Design review of an antibody Fv against Arabidopsis La protein 2

The target is the HTH La-type RNA-binding domain of La protein 2 from Arabidopsis thaliana: SSFNEETAKKLLTQVEFYFSDSNLPTDGFLNREVTKSKDGLVSLPLVCSFSRMRNLLGLGNINREDIPPRIVEEVANLLRTSDFLKVSNNGQRIGRGTKLSKPE

The starting Fv is: VH: QVQLVQSGAEVKKPGASVKVSCKAFGYTILISKLHWVRQAPGQGLEWVGWIYPQDNEKNYAQKFQGRVTMTRDTSISTAYMELSRLRSDDTAVYYCARGIFSTDSLSIWGQGTMVTVSS VL: DIQMTQSPSSVSASVGDRVTIACRASESIGLKLNWYQQRPGKAPQLLIYAADIKESGVPSRFSGSGSGTDFTLTINSLQPEDFATYYCQQVYDKHMTFGGGTKLEIK

Folding the sequences together gives this model.
Amino acid sequence: SSFNEETAKKLLTQVEFYFSDSNLPTDGFLNREVTKSKDGLVSLPLVCSFSRMRNLLGLGNINREDIPPRIVEEVANLLRTSDFLKVSNNGQRIGRGTKLSKPE
Amino acid sequence: QVQLVQSGAEVKKPGASVKVSCKAFGYTILISKLHWVRQAPGQGLEWVGWIYPQDNEKNYAQKFQGRVTMTRDTSISTAYMELSRLRSDDTAVYYCARGIFSTDSLSIWGQGTMVTVSS
Amino acid sequence: DIQMTQSPSSVSASVGDRVTIACRASESIGLKLNWYQQRPGKAPQLLIYAADIKESGVPSRFSGSGSGTDFTLTINSLQPEDFATYYCQQVYDKHMTFGGGTKLEIK
């Protein structure tokens, strides 16, 4: 990947956390996006536009539609290394590969 | 239910510091962003900053850089905001609020802590 | 920092009226806009996030709209409990900012 090792680990950990049993039940916006989707995958550009993700990617103030396509592709390739996450074939959508566990 | 309970009112002199606490109930680990927002009497809301307790990342409004420090103690599910070199215009109610990662919306608010700065 | 301008600063209206509150950002913020209600003496409460999505439990008479720089909060069929101050908040910039507030008074 084009990310250095430390950044790659932070990005992977962050996205895994977003879709984890610890976060997804309490994040109403993300949960709504997951529930609206037939396969539970949501826009990766959308996820890249979250404030924490923009910080890690060095993007500054930017909306999902303006995220550079190369950045989305690089993040998708990194996320494909996850045992927990599922990335769509074209790299444009992201989610968890397993059903959400019972909420706490 | 998730609840945020803040420390009690403070009266301080100009030049002093104040440290306000915010304790989370309803979960064992402070796993969301915690924002601080203040409101001077009769005035609007002003964002102070946030802390992400999991990795201790912080983000402060420019106005407060160098005067505010946000910390946490995850073992007791408590966050802190310390404001130094107090001035009379720092008199306000200070709120903590739980932020949602995707939207930074402030879904749960503490009851507020009145900080009065007077000579 | 991104400046958020709310208008009007106050409004008087009767029960049953339709009220609209505007919020304008100094630059495009996409859909990264939240709305809060604050009743006298209480902490603010989240009403709307992502410009037009209602928080759980928010009555159907509240709605949000807009994108980019211009946003609106609408209250249809105003009720006595809606007497409060309303704030918009942009969360696009890393330094988040609130609008100045709109105080809604019931005639």

Binder residues carry H: for the heavy chain or L: for the light chain and are numbered sequentially along each; target residues have no prefix. All structures and outcomes here come from computation, and none from measurement.

The site is largely helical. In the starting design, CDR-H3 lies against Phe17, Tyr18, Asp27, Phe29 and Phe50, with CDR-H1 also reaching Phe17 and CDR-L2 reaching Phe29. In CDR-H2, H:Asp55 and H:Glu57 form salt bridges with Arg52. CDR-L1 meets Ser49, while CDR-L3 engages Arg54 and the loop from Asn61 to Asn63.

Step 1 combines H:p.Thr28Leu, H:p.Ser32His, L:p.Lys32Arg and L:p.Tyr92Trp. The result is expected to be a much stronger binder than the start and becomes the running best. In CDR-L1, L:Arg32 keeps lysine's hydrogen bond to the Ser49 backbone and adds one to its side chain, as suits a guanidinium group with several donors. It remains close to the like charge of Arg54. In CDR-L3, L:Trp92 preserves the backbone hydrogen bond to Arg54 and covers Asn61, Ile62 and Asn63, but loses tyrosine's bond to the Asn61 backbone.

In CDR-H1, H:His32 grazes Phe17, Ser22, Asn23 and Thr26, where serine has no lasting contact, and position H:28 stays out of the interface. H:Arg98 loses its hydrogen bond to Thr26. All four edits carry forward, and none can be credited alone.

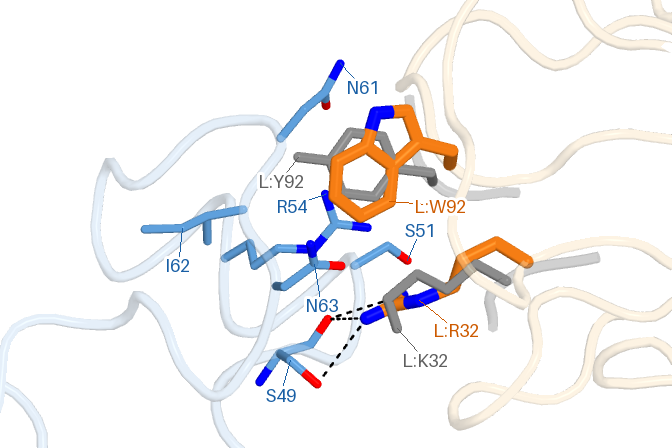
L:p.Tyr92Trp and L:p.Lys32Arg near Ser49, Arg54 and Asn61 to Asn63, with old side chains gray, new ones orange and target residues blue. The close-ups each come from a single predicted structure, whose polar contacts are dashed; the description keeps to bonds found in a majority of the models.

Step 2, L:p.Ile53Met, is predicted to diminish binding, though with some doubt, and is not kept. This CDR-L2 isoleucine rests against both Phe29 and the target's Arg32, whereas methionine retains only the latter. The bonds from L:Arg32 to the Ser49 side chain and from L:Trp92 to Arg54 also disappear. A compact, branched side chain may fit Phe29 better than a flexible one.

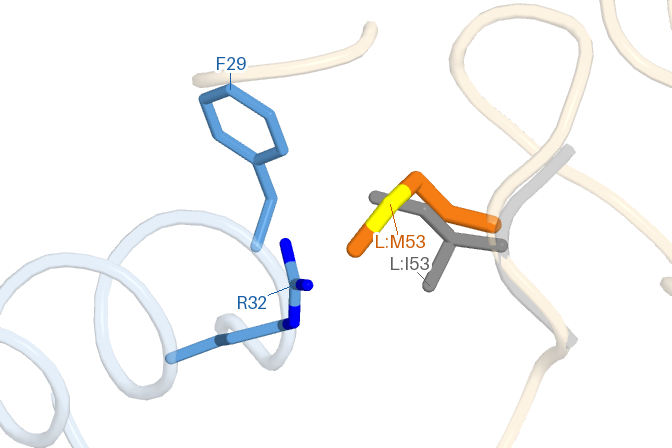
L:p.Ile53Met beside the target's Phe29 and Arg32.

Step 3 makes H:p.Tyr52Phe, and the variant is expected to be a weaker binder, so tyrosine stays. Either ring lies against Arg52 from CDR-H2, and the local contacts do not explain the difference. Farther away, L:Tyr49 gains a hydrogen bond to the target's Arg32, but L:Ile53 leaves that residue, and the backbone bonds from H:Ser102 to Asp27 and L:Trp92 to Arg54 are lost. The cost may be indirect.

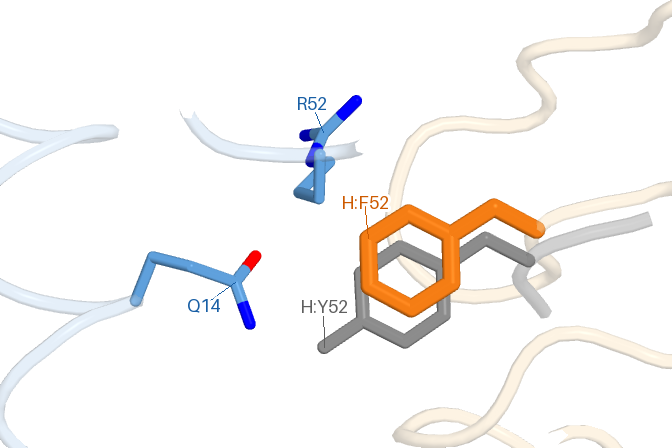
H:p.Tyr52Phe with Gln14 and Arg52.

Step 4 introduces L:p.Arg32Phe, which is predicted to diminish binding sharply and is dropped. Phenylalanine removes the positive charge near Arg54, but its side chain cannot hydrogen-bond to Ser49. The variant has no reliable modelled placement, so it is only an inference that those bonds matter more than relief from repulsion.

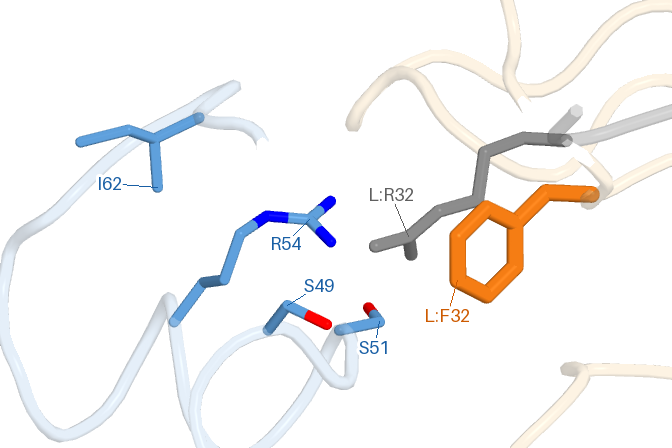
L:p.Arg32Phe among Ser49, Ser51, Arg54 and Ile62.

Step 5 brings together H:p.Ile31His, H:p.Arg98Asn, H:p.Asp104Val and L:p.Trp92Ser. A much weaker binder is expected, and the running best stands. Beforehand, H:Ile31 contacts Phe17, H:Arg98 brushes Thr26, H:Asp104 hydrogen-bonds to Ser51 and L:Trp92 covers the Asn61 loop. The new complex is too uncertain to read. Valine cannot replace aspartate's hydrogen bond, and serine offers far less surface than tryptophan, but no edit can be singled out.

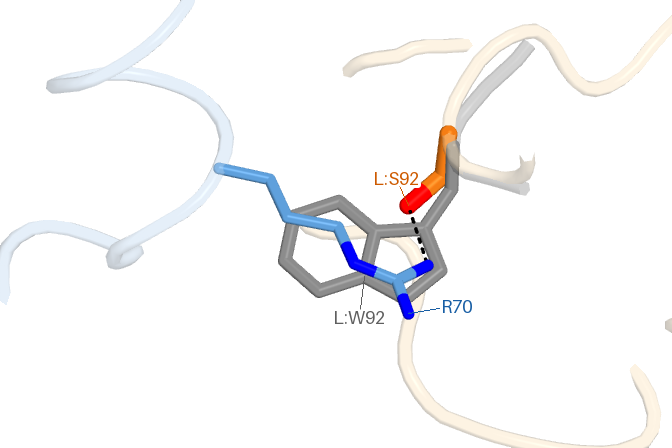
L:p.Trp92Ser with Arg70, the old binder superimposed on the new pose.

Step 6, H:p.Phe101Tyr, leaves predicted binding about the same and is not adopted. The CDR-H3 ring still sits against Phe17 and Tyr18 but gives up Arg52, while H:Tyr52 gains a hydrogen bond to Gln14. This aromatic patch appears to tolerate the added hydroxyl without rewarding it.

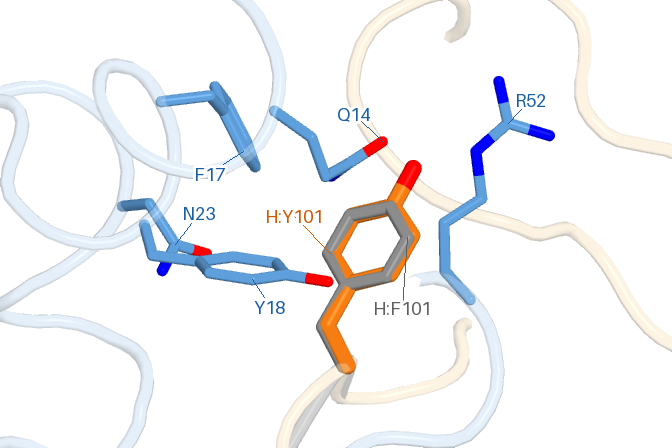
H:p.Phe101Tyr among Gln14, Phe17, Tyr18, Asn23 and Arg52.

Step 7 makes H:p.Thr103Val, which is predicted to diminish binding greatly, so threonine remains. In the running best this CDR-H3 residue leans on Phe29; with valine, the Fv cannot be placed with confidence. The two side chains have nearly the same shape, which suggests that the hydroxyl matters, perhaps for loop conformation. The contact with Phe29 does not explain so large an effect.

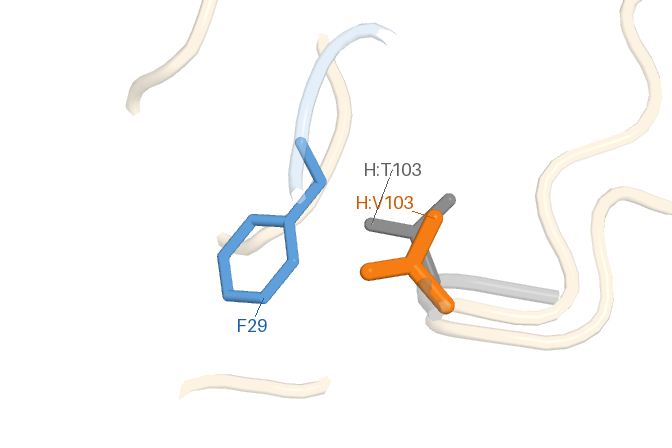
H:p.Thr103Val with Phe29.

Step 8 combines H:p.Ile100Val, L:p.Ile29Val, L:p.Asp93Ser and L:p.Met96His. This design is expected to be a far weaker binder and is set aside. H:Val100 keeps isoleucine's contact with Asp27, while L:Ser93 only skims Asn61, to which aspartate hydrogen-bonds. Positions L:29 and L:96 make no consistent target contact before or after. The lost bond or altered support beneath the loops could contribute, but the effects cannot be separated.

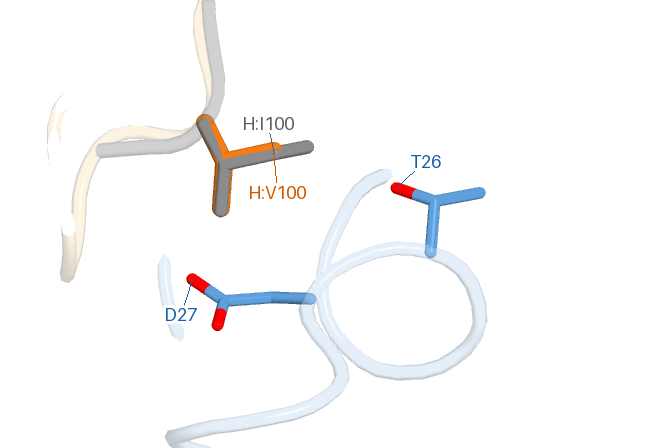
H:p.Ile100Val next to Thr26 and Asp27.

Step 9 introduces H:p.Phe101Pro, which is predicted to boost binding and enters the running best. Proline keeps Phe17 and Tyr18 and exchanges Arg52 for Asn23. Around it, H:His32 settles against Phe17, H:Tyr52 hydrogen-bonds to Gln14, and H:Asp55 adds a salt bridge to Lys10. A small ring that restricts the backbone may let neighboring loops approach more closely than phenylalanine or tyrosine allows. The Gln14 bond alone is an unlikely explanation, since it also appears in step 6.

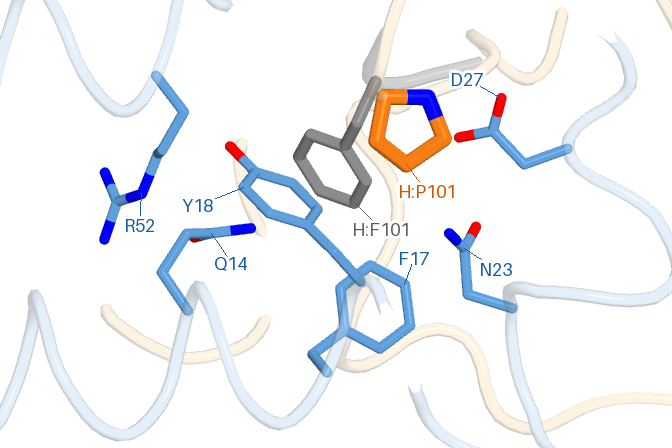
H:p.Phe101Pro among Gln14, Phe17, Tyr18, Asn23, Asp27 and Arg52.

Step 10 applies H:p.His32Gln, H:p.Asp55Gln, H:p.Ser102Ile and L:p.Arg32Glu. Together they are predicted to diminish binding severely, and none is kept. No dependable pose emerges, so only the old contacts offer clues. H:His32 touches Phe17, H:Asp55 pairs with Lys10 and Arg52, and L:Arg32 bonds to Ser49. H:Ser102 hydrogen-bonds to Asp27 while tucked against Phe29 and Phe50, where the bulkier, nonpolar isoleucine may fit poorly. Any of these disruptions could be responsible.

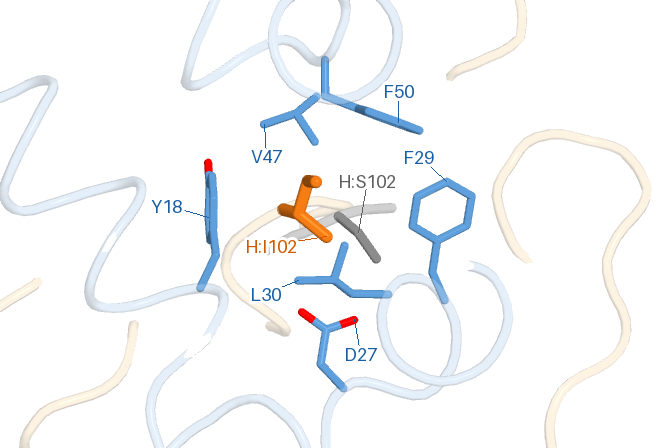
H:p.Ser102Ile with Tyr18, Asp27, Phe29, Leu30, Val47 and Phe50.

Step 11 makes H:p.Ile31Phe, giving what is expected to be a stronger binder and a new running best. Isoleucine at this CDR-H1 position reaches only Phe17, whereas phenylalanine spans Thr13 and Phe17, one helical turn apart. H:Pro101 loses its own contact with Phe17. The broader coverage of the helix plausibly outweighs that loss.

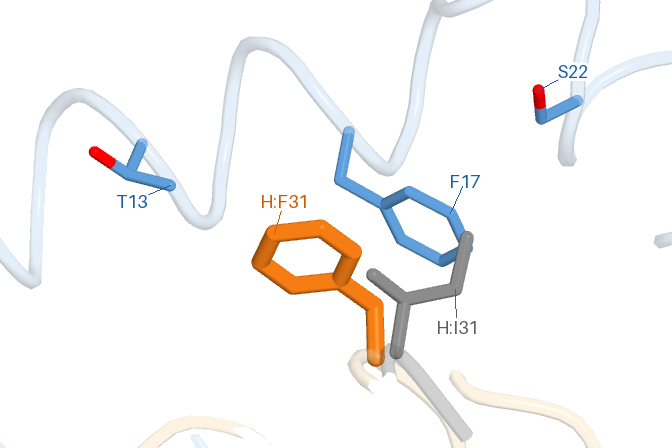
H:p.Ile31Phe near Thr13, Phe17 and Ser22.

Step 12 groups H:p.Lys33Thr, H:p.Tyr52Phe, L:p.Lys54Leu and L:p.Glu55Gln. Predicted binding is essentially unchanged, and the running best stays. H:Thr33 lacks lysine's hydrogen bond to Ser51, and H:Phe52 keeps Arg52 but loses the bond to Gln14. H:Asp55 also packs less closely with Lys10. Neither light-chain position engages the target before or after. The penalty seen for H:p.Tyr52Phe in step 3 may therefore depend on its surroundings, or be offset here by another edit.

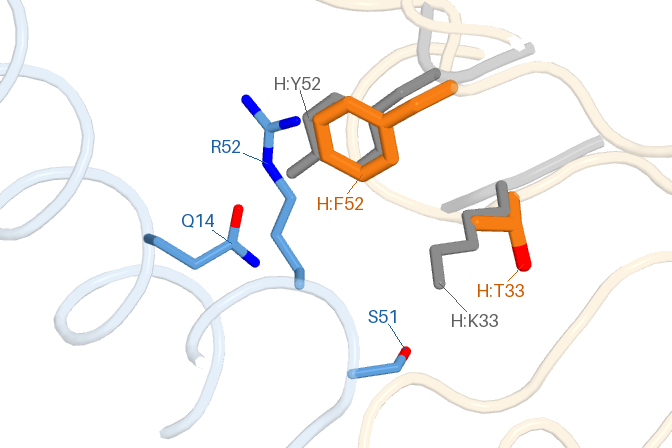
H:p.Tyr52Phe and H:p.Lys33Thr with Gln14, Ser51 and Arg52.

Step 13 combines H:p.Phe31Val, H:p.Tyr52Gln, L:p.Arg32Gln and L:p.Trp92His. The variant is expected to be a much weaker binder and is discarded. H:Val31 keeps Phe17 but loses Thr13, and H:Gln52 keeps Arg52 but loses Gln14. L:Gln32 trades the Ser49 bonds for glancing contact with Arg54 and Arg64. L:His92 holds Arg54 and Asn61 and adds a bond to the Asn61 backbone, yet uncovers Ile62 and Asn63.

Elsewhere, H:Asp55 loses its salt bridge to Lys10, while H:Pro101 regains Phe17 and L:Asp93 closes on Asn61. The interface appears to thin in several places at once, with no single cause established.

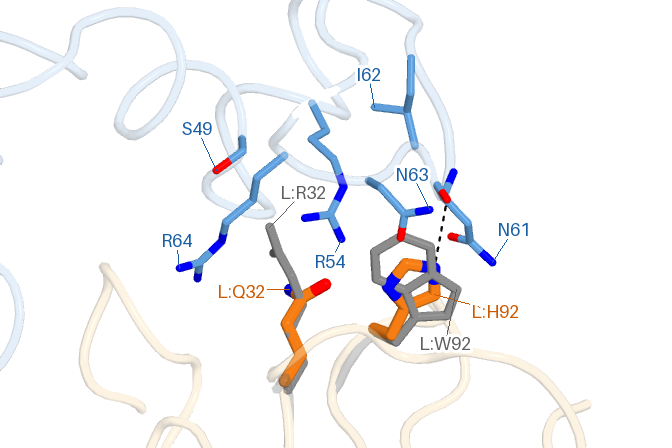
L:p.Trp92His and L:p.Arg32Gln near Ser49, Arg54 and Asn61 to Arg64.

Step 14, L:p.Glu55Gln, has little predicted effect on binding and is not retained. Neither side chain at this CDR-L2 position makes a lasting target contact, so its charge seems unimportant. As in step 12, H:Asp55 loses its packing against Lys10 but keeps the salt bridge.

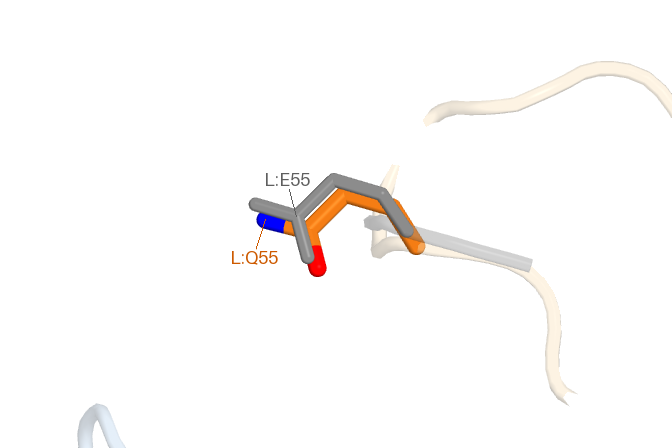
L:p.Glu55Gln, with no target residue close enough to draw.

The overall best is the design from step 11, which is expected to be a far stronger binder than the start and has a confidently modelled interface. It carries H:p.Thr28Leu, H:p.Ile31Phe, H:p.Ser32His, H:p.Phe101Pro, L:p.Lys32Arg and L:p.Tyr92Trp.

Its sequence is: VH: QVQLVQSGAEVKKPGASVKVSCKAFGYLILFHKLHWVRQAPGQGLEWVGWIYPQDNEKNYAQKFQGRVTMTRDTSISTAYMELSRLRSDDTAVYYCARGIPSTDSLSIWGQGTMVTVSS VL: DIQMTQSPSSVSASVGDRVTIACRASESIGLRLNWYQQRPGKAPQLLIYAADIKESGVPSRFSGSGSGTDFTLTINSLQPEDFATYYCQQVWDKHMTFGGGTKLEIK

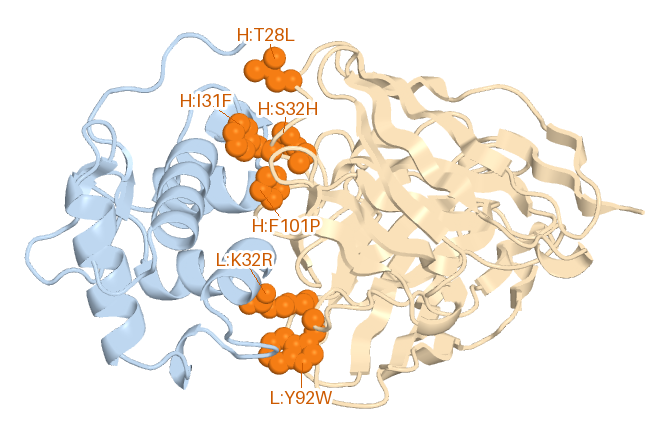
The whole final complex, with the target pale blue, the binder pale orange and side chains that differ from the start as orange spheres.

Against this target, the predictions favor a broad aromatic side chain at H:31 over Thr13 and Phe17, and a compact proline at H:101 against Tyr18 and Asn23. Single edits support both, along with threonine at H:103 and, less certainly, isoleucine at L:53 beside Phe29. They also favor a hydrogen-bond donor, arginine, at L:32 facing Ser49, despite the nearby Arg54. Tyrosine is the safer choice at H:52.

The remaining preferences rest on contacts and grouped edits: a small polar residue at H:102 for Asp27, acids at H:55 and H:57 for the Lys10 and Arg52 patch, aspartates at H:104 and L:93 for Ser51 and Asn61, and a large aromatic at L:92 across the Asn61 loop. The predictions argue against replacing the polar groups at H:103 or L:32 with hydrophobic ones, and against shrinking several contact residues at once.